Engineer: The target is an NTF2-related export protein from a flowering plant, and the binder is an antibody Fv.

Target: MGLGEWGKRGRGREEMEEQVEGLGRAFVDHYYYLFDNDRSSLPSLYHSTSMLTFEGHKVQGVDEISQKLNLLPFDQCQHVISTIDSQPSSFTGGIMVFVSGSLKLPGEEHQLRFSQMFHLVPSSEGSFFVQNDIFRLNYG

Starting design: VH: EVQLQQSGPELVKPGASVKMSCKASGYTFTKYLMHWNKQSHGKSLEWIGYIKPATDATGYNHKFKGKATLTVDKSSSTAYMDVRTLTSEDSAVYYCGRWSSSGLDYWGQGTTLTVSS VL: DVLMTQTPLSLPVSLGDQASISCRSSQTPLLRFLSNLLEWYLQKPGQSPKLLIYKVSNRASGVPDRFSGSGSGTDFTLKISRVEAEDLGVYYCFQGSAPNSTFGGGTKLEIK

The two are predicted to dock like this:
Amino acid sequence: MGLGEWGKRGRGREEMEEQVEGLGRAFVDHYYYLFDNDRSSLPSLYHSTSMLTFEGHKVQGVDEISQKLNLLPFDQCQHVISTIDSQPSSFTGGIMVFVSGSLKLPGEEHQLRFSQMFHLVPSSEGSFFVQNDIFRLNYG
Amino acid sequence: EVQLQQSGPELVKPGASVKMSCKASGYTFTKYLMHWNKQSHGKSLEWIGYIKPATDATGYNHKFKGKATLTVDKSSSTAYMDVRTLTSEDSAVYYCGRWSSSGLDYWGQGTTLTVSS
Amino acid sequence: DVLMTQTPLSLPVSLGDQASISCRSSQTPLLRFLSNLLEWYLQKPGQSPKLLIYKVSNRASGVPDRFSGSGSGTDFTLKISRVEAEDLGVYYCFQGSAPNSTFGGGTKLEIK
């Protein structure tokens, strides 16, 4: 069930906004926990129609996304989240999530700054999956 | 072989703090998370939190934030848990566990903490 | 907070019986991967817990194939096809989702 129908039944954009923010925070907490500590589990968050753009390079589908994520040179990395912005996507019943923060690597004194956008959409089973994912390192 | 050797039993008074240890051997300490769990006598396991030795990153069960503090010493491959402001409800066996992508595959033998007035 | 409810609390069996233990989450997972972080542990008296099943249905190294896990959403099951004496003890399910990770209350598998 998408978030839009819940908002129609209740009083209040504020209640819907709190639920969207809560889901966005929960997603970010779990996504980066897996990325940093169990990257092989990340592909289960995606669908055959999902697309990942990583530093401008596009891959599509669970297999290509899995291969891309597992080949990244971020062994033992740690994401440090600075900001999370979440918005409902009324057309899809989904959630847009925009993240900024830094990436800590073992032995590196400087943290890399990054931004990442996710579009979460409901599956037929009612849970959300990542339909779109765009990652950028922010230099300068 | 992988081993997690925990420090011995502790008998402490209410209001004090205790720091227990979990020494790892048989694997590369910085490649795995270390989790901590609590089990009061005759009760279920409770998850306390984890620490990532490679970066010192931690995550805690909200119930234990401010109560438990997790640290590591990479040079000795040892994880520590400090439990503060002890009460009788903190009396339990505390376990460290190595986390891999397949779950907590190796556990320490447990440290028994008894808080008694 | 997510509550993991196990049933039954005690399961008396005869050796060779099939056993089935349920674990139910108090919340429908809103994120796809959360339902996949379900683990099962066995704790024998006086021992540390040991991992049996991870990610719902994958057996840990050295775990006999008479153990199987299944489930999705909020409902998960551990089955033992032929109970042996070494299988007796307390079984725990675990929903691994930091910071919301939670153990179930336990199911004691014991001889009739």

Where do they meet?

Analyst: Mainly on a helical face running from target Leu23 to Leu45, with neighbouring patches around Gln78 and Phe128. Every structure and outcome here is a computer prediction, with nothing measured in a laboratory. Numbering is sequential along each chain. I label binder residues heavy or light, and unlabelled ones are the target's. The template is the best design so far.

Engineer: What do light P29E and L31F do in CDR-L1?

Analyst: They are predicted to leave binding about the same. Light Glu29 only grazes Leu23, where the proline had no stable contact. Light Phe31 rests on Ala26, giving up the leucine's Phe27 and His30, so contacts are mostly exchanged. The starting design remains the template.

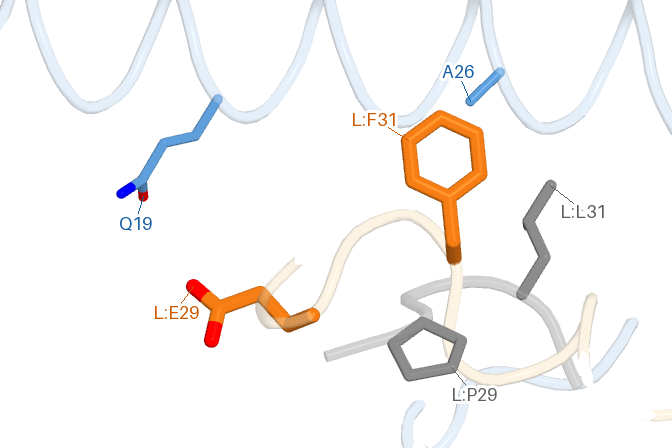
Light L31F and P29E near target Gln19 and Ala26, with the old binder overlaid on the new pose, old side chains gray, new ones orange and target residues blue. Only one of the repeated predictions is pictured each time, with dashes for its possible hydrogen bonds; a bond that most other predictions lack is treated as absent in the text.

Engineer: And light S97R with A98F, in CDR-L3?

Analyst: Predicted binding hardly moves, so the template stays. Light Arg97 loses the serine's hydrogen bond to His30, while light Phe98 lies against Tyr33 as the alanine did. A new contact between light Pro99 and Asp29 may offset the loss.

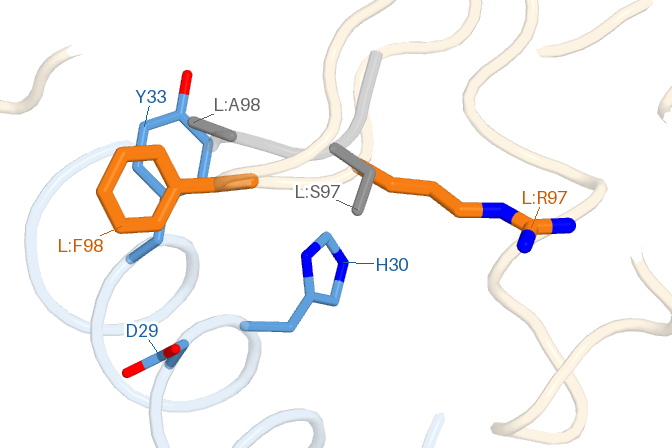
Light A98F and S97R with target Asp29, His30 and Tyr33.

Engineer: What about light L31F with P99S?

Analyst: This pair is predicted to improve binding and becomes the template. Light Phe31 keeps the leucine's Phe27 and His30 and adds Ala26 and Phe128. Light Ser99 hydrogen-bonds to Asp29 through both backbone and side chain, where proline had no lasting contact. Serine offers an amide hydrogen and a hydroxyl that suit a carboxylate, and proline has neither, though either change could be responsible.

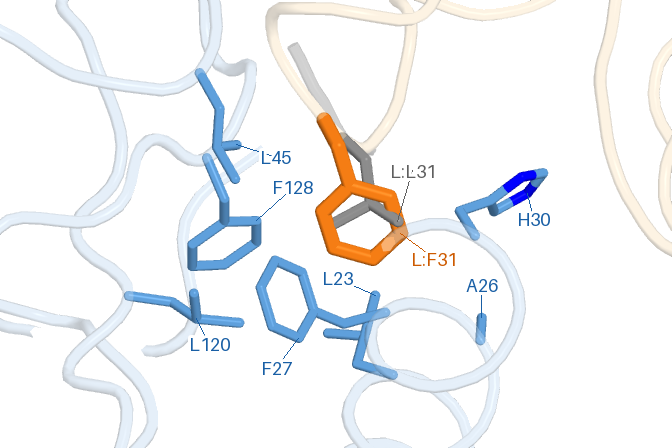
Light L31F among target Ala26, Phe27, His30 and Phe128.

Engineer: How does light S97A with A98I compare?

Analyst: It is predicted to impair binding and is dropped. Light Ala97 loses the serine's bond to His30 and its contact with Tyr33. Light Ile98 reaches only the alanine's partners, Asp29, His30 and Tyr33. The missing hydroxyl may matter in this pose, or the branched isoleucine may crowd the helix.

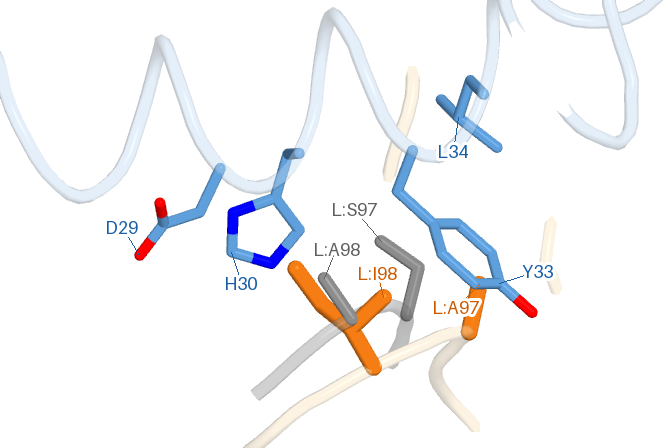
Light A98I and S97A beside target Asp29, His30, Tyr33 and Leu34.

Engineer: Suppose heavy T55D comes with light L30G and N36S.

Analyst: Modelled binding is impaired, and the template holds. Heavy Asp55, in CDR-H2, still touches Gln78 but loses the hydrogen bond. Light Gly30 gives up packing on Leu23 and backbone pairing with Phe128, and light Ser36 loses the asparagine's bond to Ser44. Glycine's flexibility may loosen CDR-L1, but all three positions lose something.

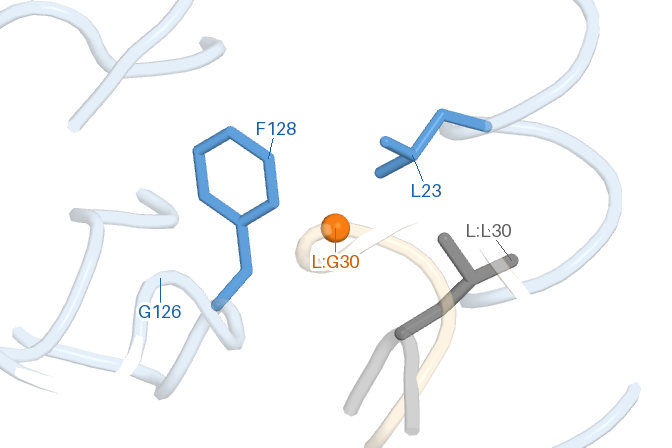
Light L30G with target Leu23, Gly126 and Phe128.

Engineer: What happens with heavy Y50L plus light L30E and S99M?

Analyst: They are predicted to impair binding severely and are discarded. No reliable pose emerges, so only the old contacts offer clues. Heavy Tyr50 lay against Tyr33, light Leu30 against Leu23, and light Ser99 bonded to Asp29. Losing a ring, putting charge beside a leucine and removing a hydroxyl could each contribute.

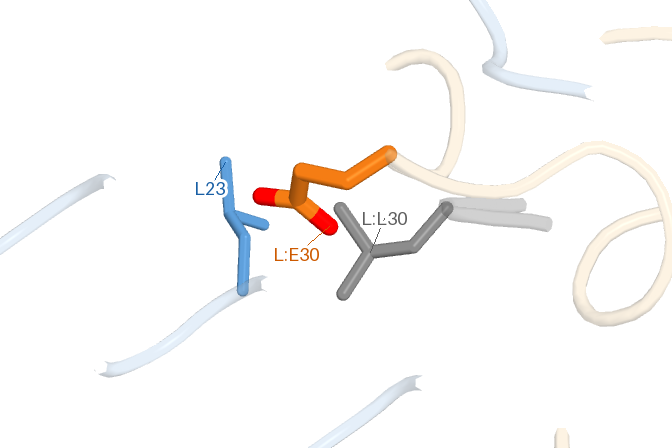
Light L30E next to target Leu23.

Engineer: And light F31Y with S97I?

Analyst: The prediction is impaired binding, so neither is kept. Light Tyr31 holds none of the phenylalanine's contacts with Ala26, Phe27, His30 and Phe128, and light Ile97 loses His30 and Tyr33. Light Arg32 also loses its backbone pairing with Phe128. The tyrosine's hydroxyl may be costly to bury in that largely nonpolar patch.

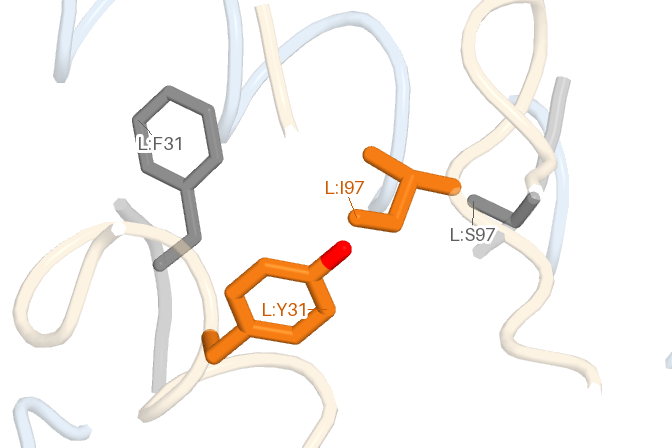
Light F31Y and S97I, with the old binder overlaid on the new pose.

Engineer: What if light F31Y comes with A98D instead?

Analyst: That variant is predicted to impair binding greatly and is set aside. The pose shifts, leaving light Tyr31 on Leu23 and Ala26, away from the aromatic residues. Light Asp98 keeps Tyr33 but loses Asp29 and His30, plausibly through repulsion between the two aspartates. Both tyrosine variants fare poorly, though neither isolates that change.

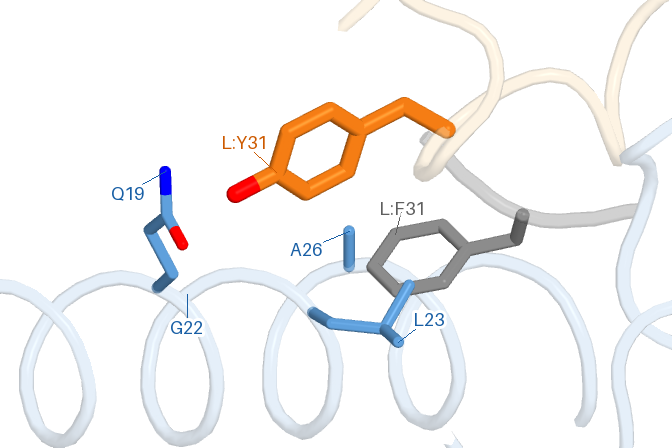
Light F31Y near target Gln19, Gly22, Leu23 and Ala26, with the old binder overlaid on the new pose.

Engineer: How about light F31W and A98V?

Analyst: Together they are expected to impair binding, leaving the template in place. Light Trp31 keeps Phe27 and Phe128 and trades Ala26 and His30 for Leu23 and Leu120. Light Val98 loses His30, and light Pro29 loses its backbone bond to Ser127. The larger side chains may fit only by displacing their loops.

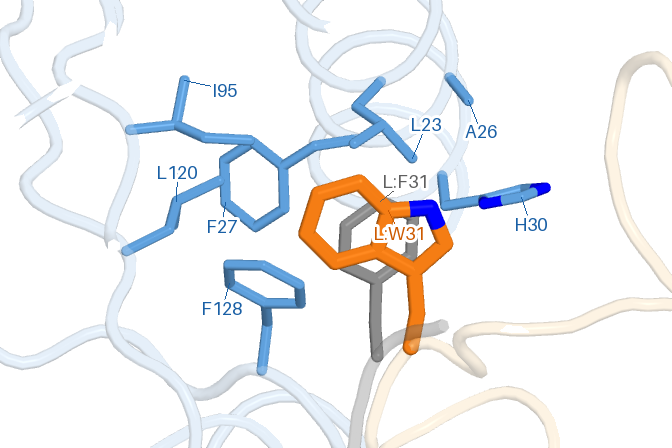
Light F31W among target Leu23, Phe27, Leu120 and Phe128.

Engineer: What follows from light F31D and F33I?

Analyst: Predicted binding is impaired, and both are dropped. Light Asp31 has no stable partner, as might be expected of a charge facing a hydrophobic patch. The pose shifts, and light Ile33 sits on Leu23 and Phe27 instead of the phenylalanine's His30, Leu34 and Leu45. Light Leu30 also lets go of Leu23 and Phe128.

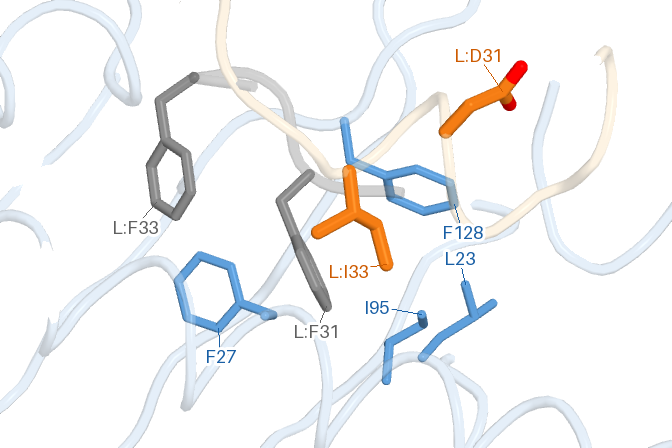
Light F33I and F31D near target Leu23, Phe27, Ile95 and Phe128, with the old binder overlaid on the new pose.

Engineer: What about heavy Y50F and S101Y?

Analyst: They are predicted to impair binding sharply, so the template stands. Heavy Tyr50 touched Tyr33 and heavy Ser101, in CDR-H3, touched Asp38, but the variant cannot be placed with confidence. The lost hydroxyl at heavy 50 or the added bulk at heavy 101 could be at fault, and the contacts cannot say which.

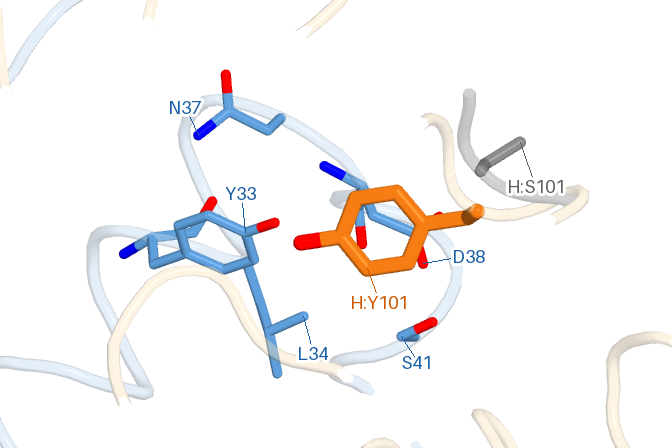
Heavy S101Y near target Tyr33, Asn37, Asp38 and Ser41, with the variant overlaid on the template's pose.

Engineer: And heavy L33E with light S97K?

Analyst: Computed binding is badly impaired, with no dependable pose, and neither carries forward. Heavy Leu33, in CDR-H1, covered Tyr33 and Asn37, while light Ser97 met His30 and Tyr33. Both changes bring charge around the target's tyrosine, where shedding water would probably be costly.

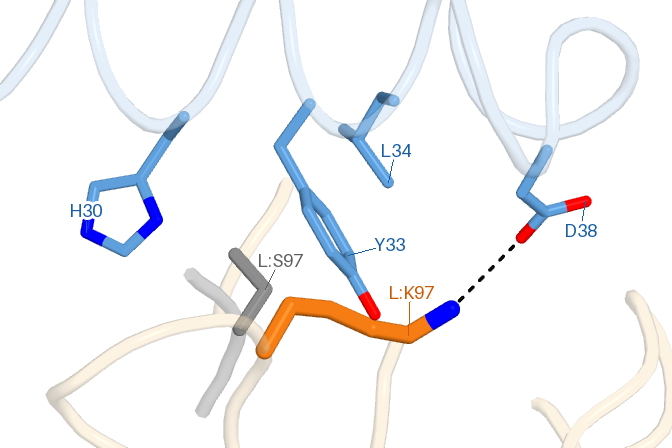
Light S97K with target His30, Tyr33, Leu34 and Asp38.

Engineer: What do light L34P, G96P and S97A do?

Analyst: They are predicted to improve binding, and this variant becomes the template. The pose shifts. Light Pro96 packs against Tyr33, where glycine had no stable contact, and heavy His35 gains a hydrogen bond to the same tyrosine. Light Pro34 leaves the leucine's His30 and just brushes Ser44, while light Ala97 gives up the bond to His30. Stiffer loops and a better enclosed Tyr33 may outweigh those losses. Light S97A also appeared in a losing variant, so its company seems to matter.

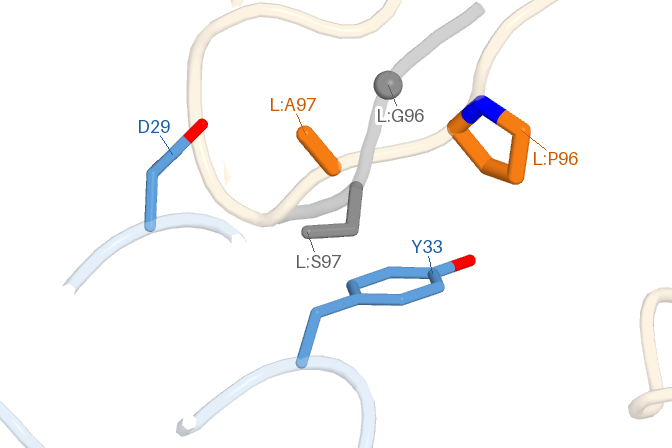
Light S97A and G96P beside target Asp29 and Tyr33, with the old binder overlaid on the new pose.

Engineer: How does heavy T55A with light F31L fare?

Analyst: Binding is predicted to improve, making this the template. In the shifted pose, light Phe31 touched only Ala26, whereas the restored leucine reaches Leu23 and Phe128. Heavy Ala55 merely skims Gln76, Gln78 and Lys104, where threonine packed against Gln78, Lys104 and Pro106. The best hydrophobic shape at light 31 may depend on the pose, though the two changes are not separated.

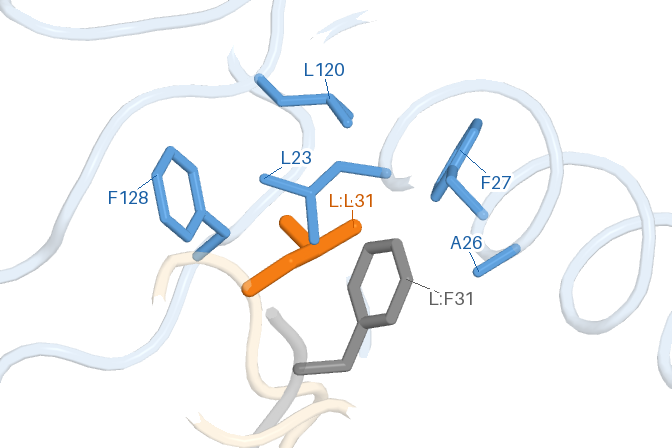
Light F31L among target Leu23, Ala26, Phe27 and Phe128.

Engineer: What about heavy Y50K and S101L with light S99G?

Analyst: That combination is predicted to impair binding drastically and is rejected. It has no trustworthy pose. The changes remove heavy Tyr50's ring from Tyr33 and its bond to Gln78, put a greasy side chain where heavy Ser101 met Asp38, and take light Ser99's hydroxyl from Asp29. Any of these might explain it.

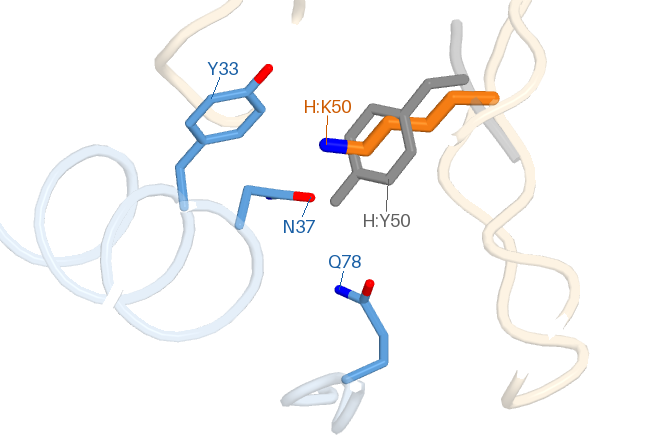
Heavy Y50K with target Tyr33, Asn37 and Gln78.

Engineer: And heavy H35I with light L31V?

Analyst: Impaired binding is the prediction, so the template is unchanged. Heavy Ile35 cannot make the histidine's hydrogen bond to Tyr33, and the shorter light Val31 keeps Leu23 but loses Phe128. Light Ser35 also loses its bond to Ser44. A new bond from heavy Ser101 to Asp38 apparently does not compensate.

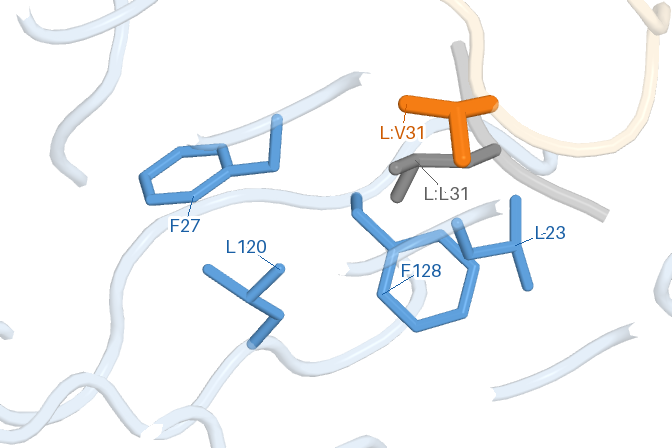
Light L31V near target Leu23, Phe27, Leu120 and Phe128.

Engineer: Which design comes out best overall?

Analyst: The one carrying heavy T55A and light L34P, G96P, S97A and P99S, with light 31 back at leucine. It is predicted to bind far better than the start, with a confidently modelled interface.

Final design: VH: EVQLQQSGPELVKPGASVKMSCKASGYTFTKYLMHWNKQSHGKSLEWIGYIKPAADATGYNHKFKGKATLTVDKSSSTAYMDVRTLTSEDSAVYYCGRWSSSGLDYWGQGTTLTVSS VL: DVLMTQTPLSLPVSLGDQASISCRSSQTPLLRFPSNLLEWYLQKPGQSPKLLIYKVSNRASGVPDRFSGSGSGTDFTLKISRVEAEDLGVYYCFQPAASNSTFGGGTKLEIK

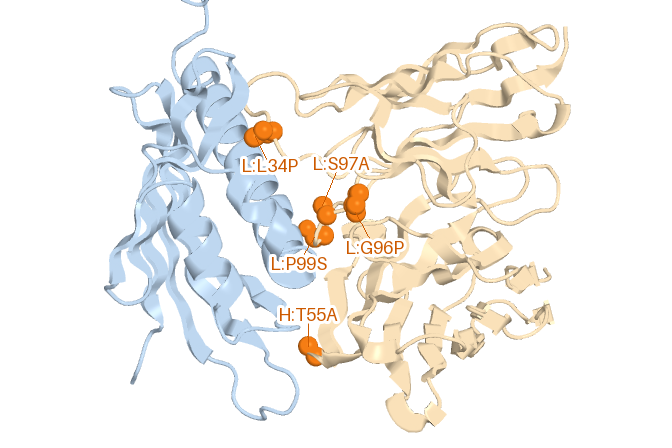
The final complex, with the target pale blue, the binder pale orange and side chains that differ from the start as orange spheres.

Engineer: So what does this target want from a binder?

Analyst: The predictions favor enclosing Tyr33 with uncharged packing from heavy Leu33, Tyr50 and Trp99 and light Leu37 and Pro96, plus a hydrogen bond from heavy His35. Asp29 suits a small light Ala98 and a hydrogen-bond donor such as light Ser99. The nonpolar patch of Leu23, Phe27, Leu45 and Phe128 suits light Phe33 and, depending on pose, leucine or phenylalanine at light 31, with light Arg32 pairing along the backbone of Phe128. Polar contacts complete the interface: heavy Lys52 bonds to Asn37 and nearby backbone, and light Lys55 forms a salt bridge with Asp38.

The changes come in groups, so the warnings are inferences. The predictions argue against replacing heavy Tyr50, enlarging heavy Ser101, putting polar side chains at light 31, or placing an acid at heavy 33 or light 98. They favor snug, moderately sized side chains that preserve the backbone hydrogen bonds to Asp29 and Phe128.